The target is a Campylobacter antibiotic biosynthesis monooxygenase, or possibly one domain of it. The site combines a stretch of β-strands with a neighbouring helical surface and is rich in lysine and arginine.

Target sequence: MKFMKSVILPCVAAINLCAGEPVVNFFELTNAPGKFENFKELGEENIVNSLEKERGTLAMMCVSRVDDENSHFVFEIYADEAAYEAHRQTPHFRAYIEQSKDLVVRKEFIKIKNLISLSKSAFAG

The binder is an antibody Fv, starting from: VH: EVQLVQSGAEVKKPGESLKISCKGSGYWDRNDDIGWVRQMPGKGLEWMGIIDPEFPVEYYSPSFQGQVTISADKSITTAYLQWSSLKASDTAMYYCARLNRSIGDAGTDLWGQGTLVTVSS VL: DIVMTQTPLSSPVTLGQPASISCRSSQSLLLRKNKNILSWLQQRPGQPPRLLIYEASNRFSGVPDRFSGSGAGTDFTLKISRVEAEDVGVYYCMQWLQILPTFGGGTKVEIK

The two are predicted to dock like this:
């Protein structure tokens, strides 16, 4: 018996730039040596709560470098600036920021512009 | 053109409070942190702390933890440095700086003009 | 914290002659292959600091090519190939591998 952890929609969901411009963030985080599991637990809790509780938080992805297990890339999409502001005011995001202060040793923002954004509606977690 | 403009020089007595400001012109980039640097008379530069105004979240150097408060108001692109009770040893020049942490970017590419704080009994 | 140590403390130089400033860190500043998170700043008398070099060897926009940075890991050097009168001031190395940067103690360059 297998669990479907994602919703599959009958058509491809598209995230396109239109009126009410989406906020797209891309950055690299580095956790302190030996602190990956602690950081991962906090990050997972923040991501799960953000996607479950925030109508305007459209996507969050975190992946790790193969050549450095303490280095992670984060990609986020919010519906607009108001949605991004609402995300930053949530209790789960503020708890994440406070609890991770000693676990994160570097953050690098990657300047991007959105060219094309498309996704299927489901991710296996 | 982006600039950092600091509040004017201050002359204070020990025990008084003080809040100095660092105003950026225009929009702050999501990746821009603002930091505060102390330079005591005739001495070198020392980082006091930084703030990421997006969240916000601040980080203090150990020797300044609990000694000052760093804050920001993103809506007016202004960072602040604040003492609840000044000491004579707080006499120094205080700089703000932009810390640009984008991949390939230069770091501290923009500095305020400085705020001289004189604390004398 | 990462401790940054500069030598010399003072470098009196004849106009047109080279100057060389050393900076050593208590830990490697290598983030990734060939990326050392070390900056050099200049503070002219009575002025705020300005950025000269980032990532150990990259000149910031508008910085004359007589300034060059080199080194990796824990040992870094700033060179001025021909010192000019406008180069008088204090030079700082700065690590920014961590969330908080730290400065070296500074090297005063002056004309003798």
């Amino acid at each position: 018996m297998k669990f479907m952890k994602s919703v599959i929609l009958p058509c491809v969901a598209a995230i396109n730039l239109c009126a009410g411009e989406p906020v797209v963030n891309f950055f690299e985080l580095t956790n302190a040596p030996g602190k990956f599991e602690n950081f991962k637990e906090l990050g997972e809790e923040n991501i799960v709560n953000s996607l479950e509780k925030e109508r305007g938080t459209l996507a969050m992805m975190c992946v790790s470098r193969v050549d450095d297990e303490n280095s992670h890339f984060v990609f986020e999409i919010y519906a607009d600036e108001a949605a991004y502001e609402a995300h930053r005011q949530t209790p789960h995001f503020r708890a994440y920021i406070e609890q991770s202060k000693d676990l994160v040793v570097r953050k690098e923002f990657i300047k991007i512009k959105n060219l094309i954004s498309l996704s299927k509606s489901a991710f296996a977690g | 053109e982006v600039q950092l403009v600091q509040s004017g020089a201050e002359v204070k007595k020990p025990g008084e409070s003080l809040k100095i400001s660092c105003k950026g012109s225009g929009y702050w980039d999501r990746n821009d942190d603002i930091g505060w640097v102390r330079q005591m008379p005739g001495k070198g530069l020392e980082w006091m702390g930084i703030i990421d105004p997006e969240f916000p979240v601040e980080y203090y150097s150990p020797s300044f933890q609990g000694q000052v408060t760093i804050s920001a108001d993103k809506s007016i692109t202004t960072a602040y440095l604040q003492w609840s009770s000044l000491k004579a040893s707080d006499t120094a020049m205080y700089y703000c700086a932009r810390l640009n942490r984008s991949i390939g970017d230069a770091g501290t590419d923009l500095w305020g003009q400085g705020t001289l704080v004189t604390v004398s009994s | 914290d990462i401790v940054m140590t500069q030598t010399p403390l003072s470098s009196p130089v004849t106009l047109g002659q080279p100057a060389s400033i050393s900076c050593r860190s208590s830990q490697s500043l290598l983030l990734r292959k060939n990326k050392n998170i070390l900056s050099w700043l200049q503070q002219r008398p009575g002025q705020p600091p300005r950025l000269l070099i980032y990532e150990a060897s990259n000149r910031f926009s508008g910085v004359p090519d007589r300034f060059s940075g080199s080194g990796a890991g824990t040992d870094f050097t700033l060179k001025i190939s021909r010192v000019e009168a406008e180069d008088v001031g204090v030079y700082y190395c700065m690590q920014w591998l961590q969330i908080l940067p730290t400065f070296g103690g500074g090297t005063k360059v002056e004309i003798k």

All structures and binding effects here come from a computational model, not from measurement. H: and L: mark the binder's heavy and light chains, and residues without a prefix belong to the target. Numbering runs sequentially along each chain rather than following an antibody scheme.

The first mutant is L:W96→D in CDR-L3, where the tryptophan has a backbone hydrogen bond with R106. Predicted binding is essentially unchanged, so the starting design stays. Aspartate keeps that bond, which suggests it does not depend on the indole ring. The salt bridges from L:R32 and L:K35 to E108 disappear at no evident net cost.

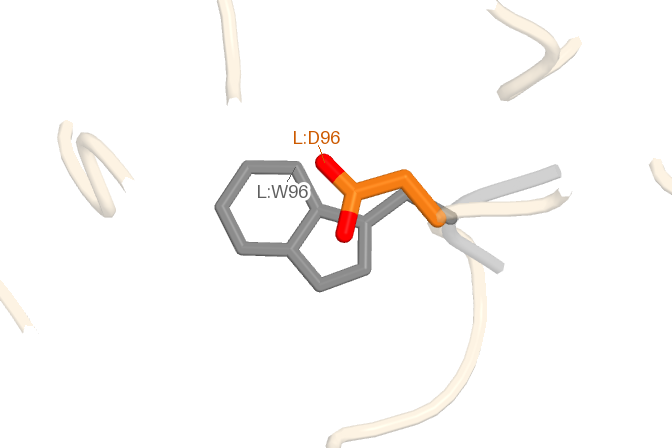
L:W96→D, with the old side chain in gray and the new one in orange; target residues, blue in the close-ups, are too distant to be drawn here. In every panel, a dashed line is a polar contact in that particular model; only those that persist from model to model count as bonds in the text.

L:I37→E puts an acid in CDR-L1 in place of an isoleucine that rests against R106. The mutation is predicted to be neutral and is not kept. Glutamate forms a salt bridge with R106 but also sits near E108, so attraction and repulsion may cancel.

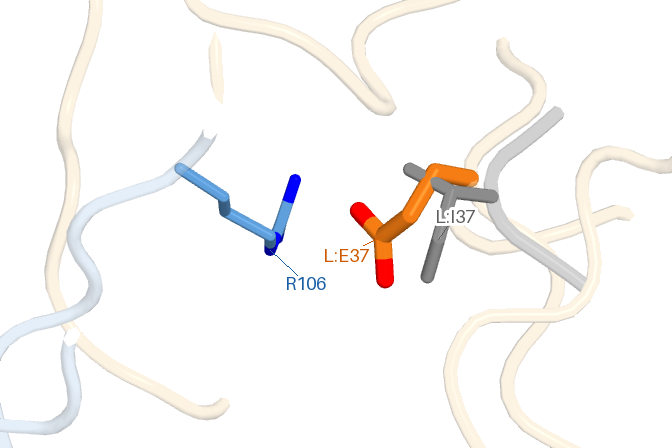
L:I37→E beside target R106.

In CDR-H2, H:F55→W enlarges an aromatic residue that touches the helical residues R88 and F93. This mutant outperforms the start in silico by a wide margin and becomes the best design so far. Tryptophan contacts F27, F93, I97, K107 and F109, and both it and H:P56 gain backbone hydrogen bonds with R94. Framework residue H:K74 also picks up a salt bridge to E85. The likely reason for the gain is that the larger ring spans a mostly hydrophobic pocket between helix and strands, where phenylalanine reaches only the helical side.

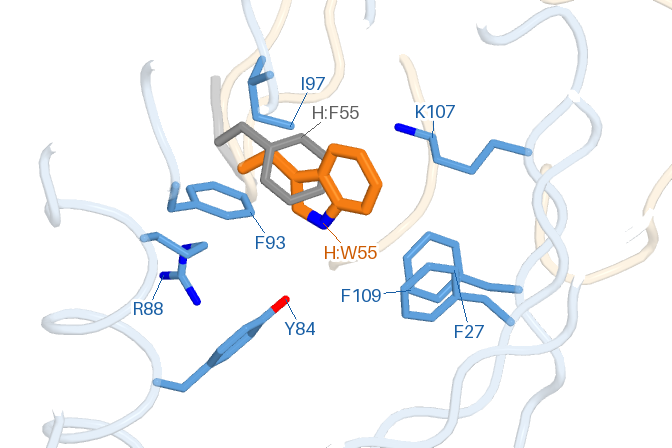
H:F55→W among target F27, Y84, R88, F93, I97, K107 and F109.

Two positions along, H:V57→W replaces a valine lying against I97 and K101. The predicted effect is negative, and valine stays. Tryptophan retains those neighbours, adds V104 and hydrogen-bonds to the I97 backbone, but the bond between H:P56 and R94 is lost, as is a contact between L:I99 and R106. Accommodating the bulk may shift the surrounding interface enough to outweigh the new contacts.

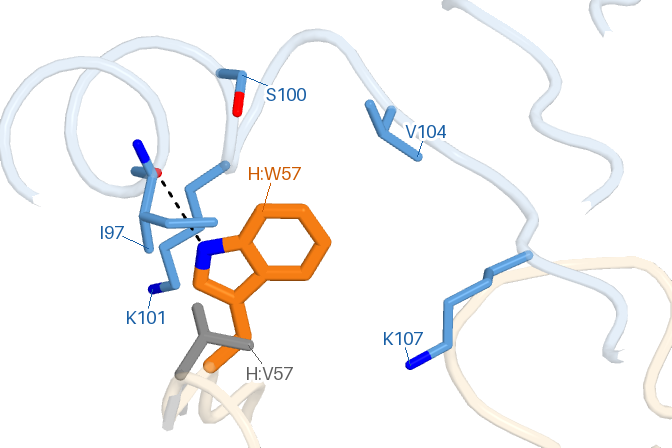
H:V57→W with target I97, S100, K101, V104 and K107.

H:W55→Q puts a polar amide where the indole meets F27, F93, I97, K107 and F109. It is expected to reduce affinity relative to the best design so far, so tryptophan is retained. Glutamine keeps only the backbone bond with R94, and the nearby salt bridge from H:D52 to K107 also goes. This supports the idea that the position's value comes from filling the pocket with a large nonpolar surface.

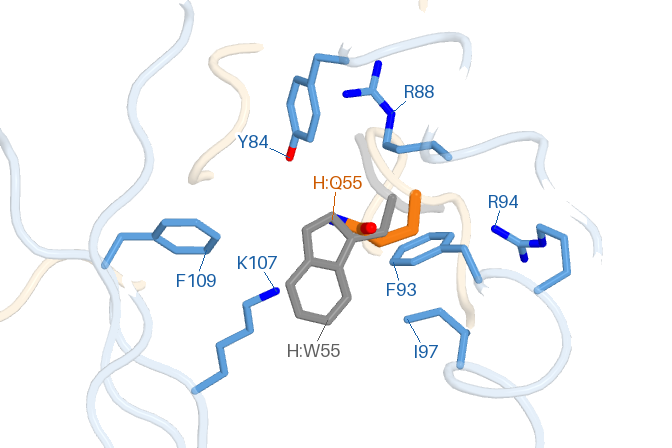
H:W55→Q with target Y84, R88, F93, R94, I97, K107 and F109.

In CDR-H1, H:N31→W changes an asparagine that contacts F109. Predicted binding stays about level, and the mutation is dropped. Tryptophan reaches N25 as well as F109, while H:R30 loses its packing against Y84 and H:E54 against R88. It looks like an even trade of contacts.

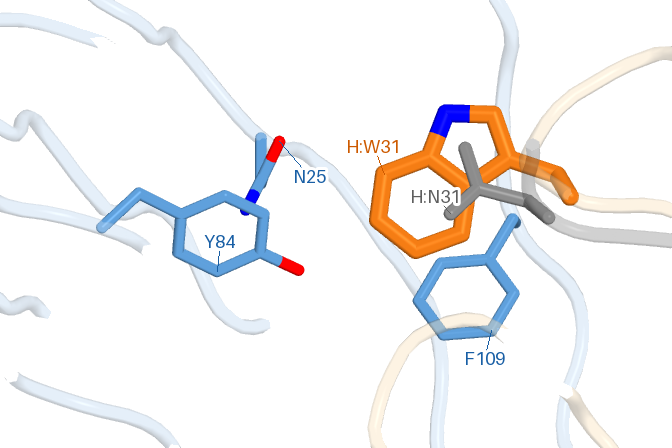
H:N31→W near target N25, Y84 and F109.

L:W96→D comes up again, now alongside H:W55, with the light-chain tryptophan still making its backbone bond with R106. The predicted effect is again neutral, and L:W96 stays. The bond survives, although H:R101 loses contact with K107 and L:I99 with R106. Aspartate forms no salt bridge, which may be why adding an acid near this basic site brings nothing.

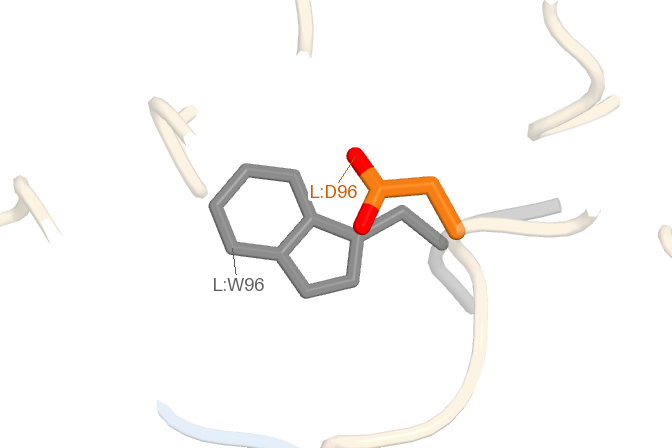
L:W96→D, with no target residue near enough to be drawn.

Next door, L:L97→P replaces a leucine that also has a backbone hydrogen bond with R106. Predicted binding is improved, and the proline is carried forward with H:W55. It loses that bond and only grazes V105 and R106, so its own contacts do not explain the result. Elsewhere, H:R30 gains hydrogen bonds to N25 and Y84 and a backbone bond with K107, giving up its E81 salt bridge and its proximity to the like-charged R88. Proline restricts the backbone and might alter how the whole Fv sits, but that is conjecture.

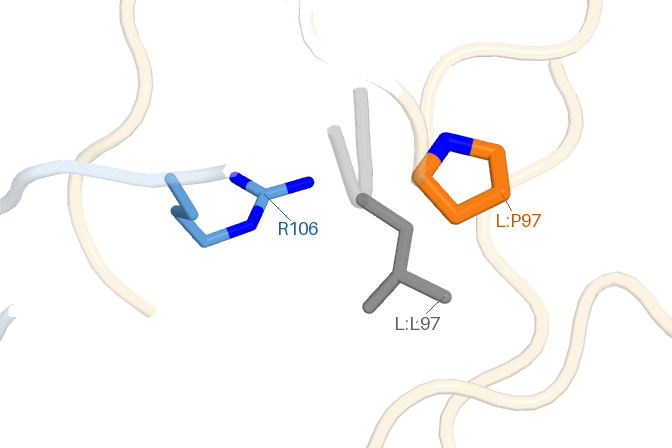
L:L97→P next to target R106.

L:Q98→L swaps a glutamine in marginal contact with V105 for a hydrophobic residue. In silico it performs on a par with the best design so far and is not adopted. Leucine does settle against V105, but the added contact is apparently too minor to matter.

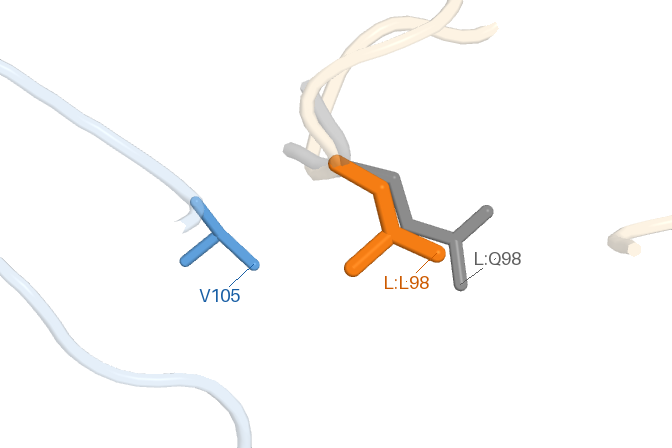
L:Q98→L beside target V105.

L:I99→S exchanges an isoleucine that leans on V105 for a small polar residue. The mutation is predicted to be beneficial and joins the best design so far. Serine gives up the V105 contact and hydrogen-bonds to the backbone of K101, while a salt bridge appears between H:D29 and K111. A short hydroxyl side chain plausibly suits the accessible backbone at this end of the helix, though the distant salt bridge may contribute too.

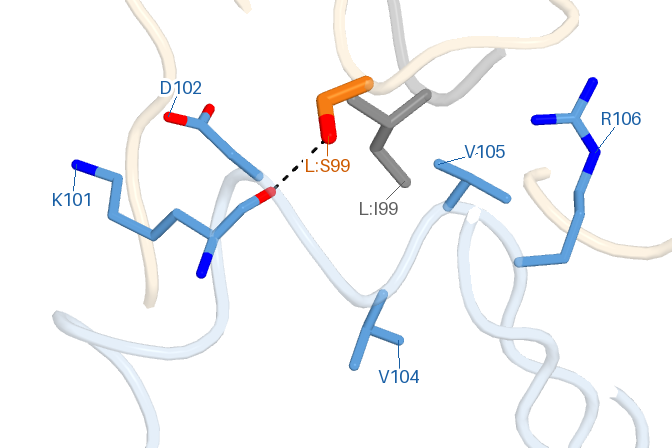
L:I99→S with target K101, D102, V104, V105 and R106.

Back in CDR-H2, H:Y59→F removes the hydroxyl from a tyrosine lying against K101. There is no appreciable change in predicted binding, so tyrosine remains. Phenylalanine makes the same contact, suggesting that the ring does the work and the hydroxyl is dispensable.

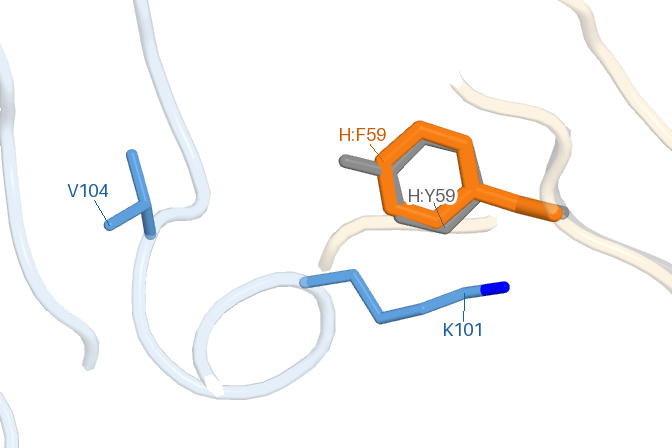
H:Y59→F near target K101 and V104.

H:P56→E alters the proline that follows the pocket tryptophan and has a backbone bond with R94. The mutant underperforms the best design so far in silico and is set aside. Glutamate keeps that bond and adds a hydrogen bond to Q89, but it lands close to E85, and H:R30 loses its backbone bond with K107. Charge repulsion, the loss of proline's rigidity, or both could be responsible, even though H:W55 gains contacts with L29 and Y84.

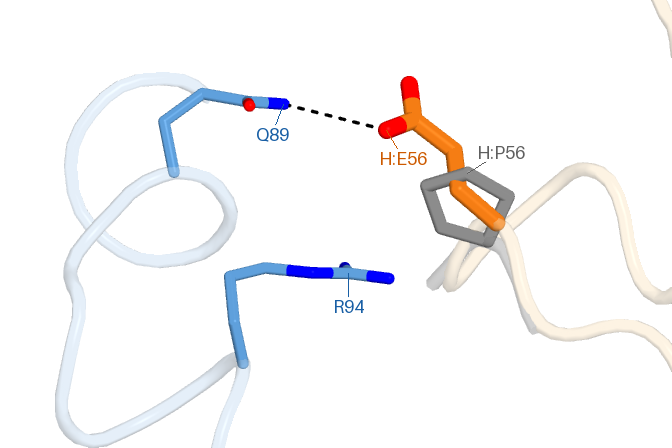
H:P56→E with target Q89 and R94.

In CDR-H3, H:S102→R introduces a positive charge where serine touches E108. It is predicted to be neutral, and serine is kept. Arginine also touches E108 but forms no salt bridge with it, and the bridge from H:D29 to K111 is lost. Placing opposite charges side by side seems insufficient without the geometry to pair them.

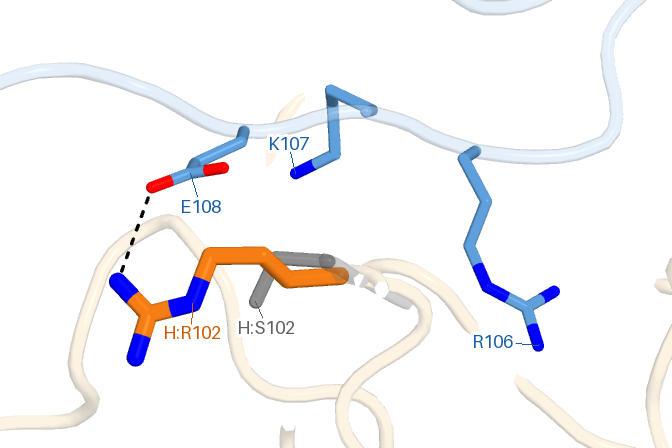
H:S102→R alongside target R106, K107 and E108.

H:R101→L replaces an arginine that hydrogen-bonds to the V105 backbone and has a backbone bond with R106, while sitting near that residue's positive charge. The mutation is predicted to be deleterious, so arginine stays. Leucine removes the like-charge pairing and keeps the R106 backbone bond, but its side chain cannot donate a hydrogen bond to V105. L:W96 also loses its contacts with R106, and L:S99 its bond to K101. The arginine probably helps hold both chains against this stretch of the target, which would be worth more than the repulsion costs.

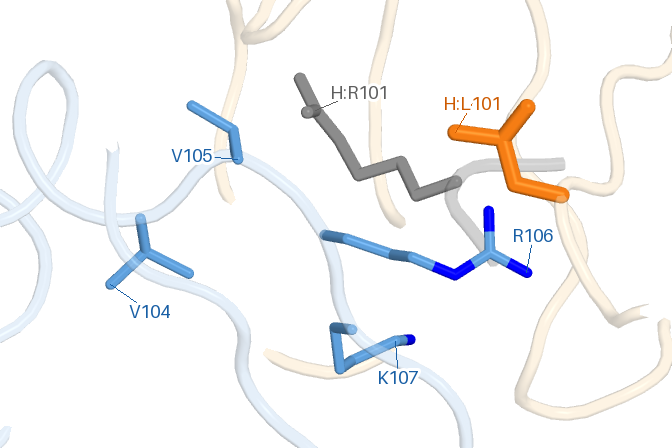
H:R101→L with target V104, V105, R106 and K107.

The best design overall carries H:F55→W, L:L97→P and L:I99→S. It far outperforms the start in silico, and its interface is modelled with confidence.

Final sequence: VH: EVQLVQSGAEVKKPGESLKISCKGSGYWDRNDDIGWVRQMPGKGLEWMGIIDPEWPVEYYSPSFQGQVTISADKSITTAYLQWSSLKASDTAMYYCARLNRSIGDAGTDLWGQGTLVTVSS VL: DIVMTQTPLSSPVTLGQPASISCRSSQSLLLRKNKNILSWLQQRPGQPPRLLIYEASNRFSGVPDRFSGSGAGTDFTLKISRVEAEDVGVYYCMQWPQSLPTFGGGTKVEIK

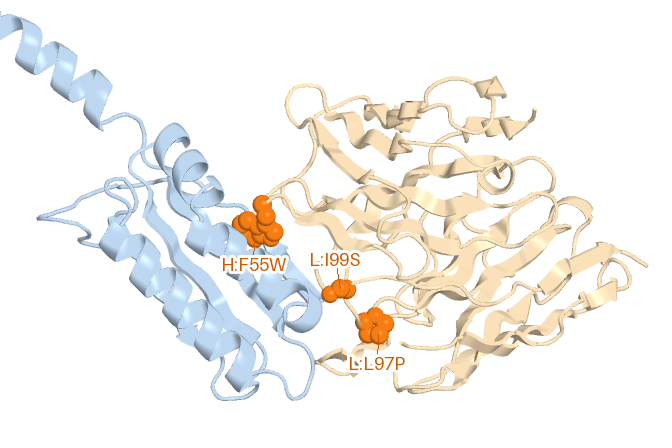
The final complex, with the target in pale blue, the binder in pale orange and the side chains that differ from the start as orange spheres.

Above all, the predictions favor a large aromatic residue at H:55 to fill the pocket formed by F27, F93, I97, K107 and F109, with tryptophan ahead of both phenylalanine and glutamine. Beside it, they prefer proline to glutamate at H:56 and compact valine to tryptophan at H:57. Along the target's K101 to R106 stretch, they favor side chains that hydrogen-bond to the backbone, namely arginine at H:101 and serine at L:99, together with proline at L:97. Salt bridges surround these contacts in the final model (H:D52 to K107, H:E54 to R88, H:D29 to K111, and L:R32 to E28 and D68), although no mutant tests those binder residues directly.

The substitutions tried at H:31, H:59, H:102, L:37, L:96 and L:98 make little predicted difference, and no added charge improves predicted binding. The changes to avoid are a smaller polar residue in the pocket, an acid near E85, extra bulk at H:57, and a nonpolar replacement for H:R101 that sacrifices its hydrogen bond to the target backbone.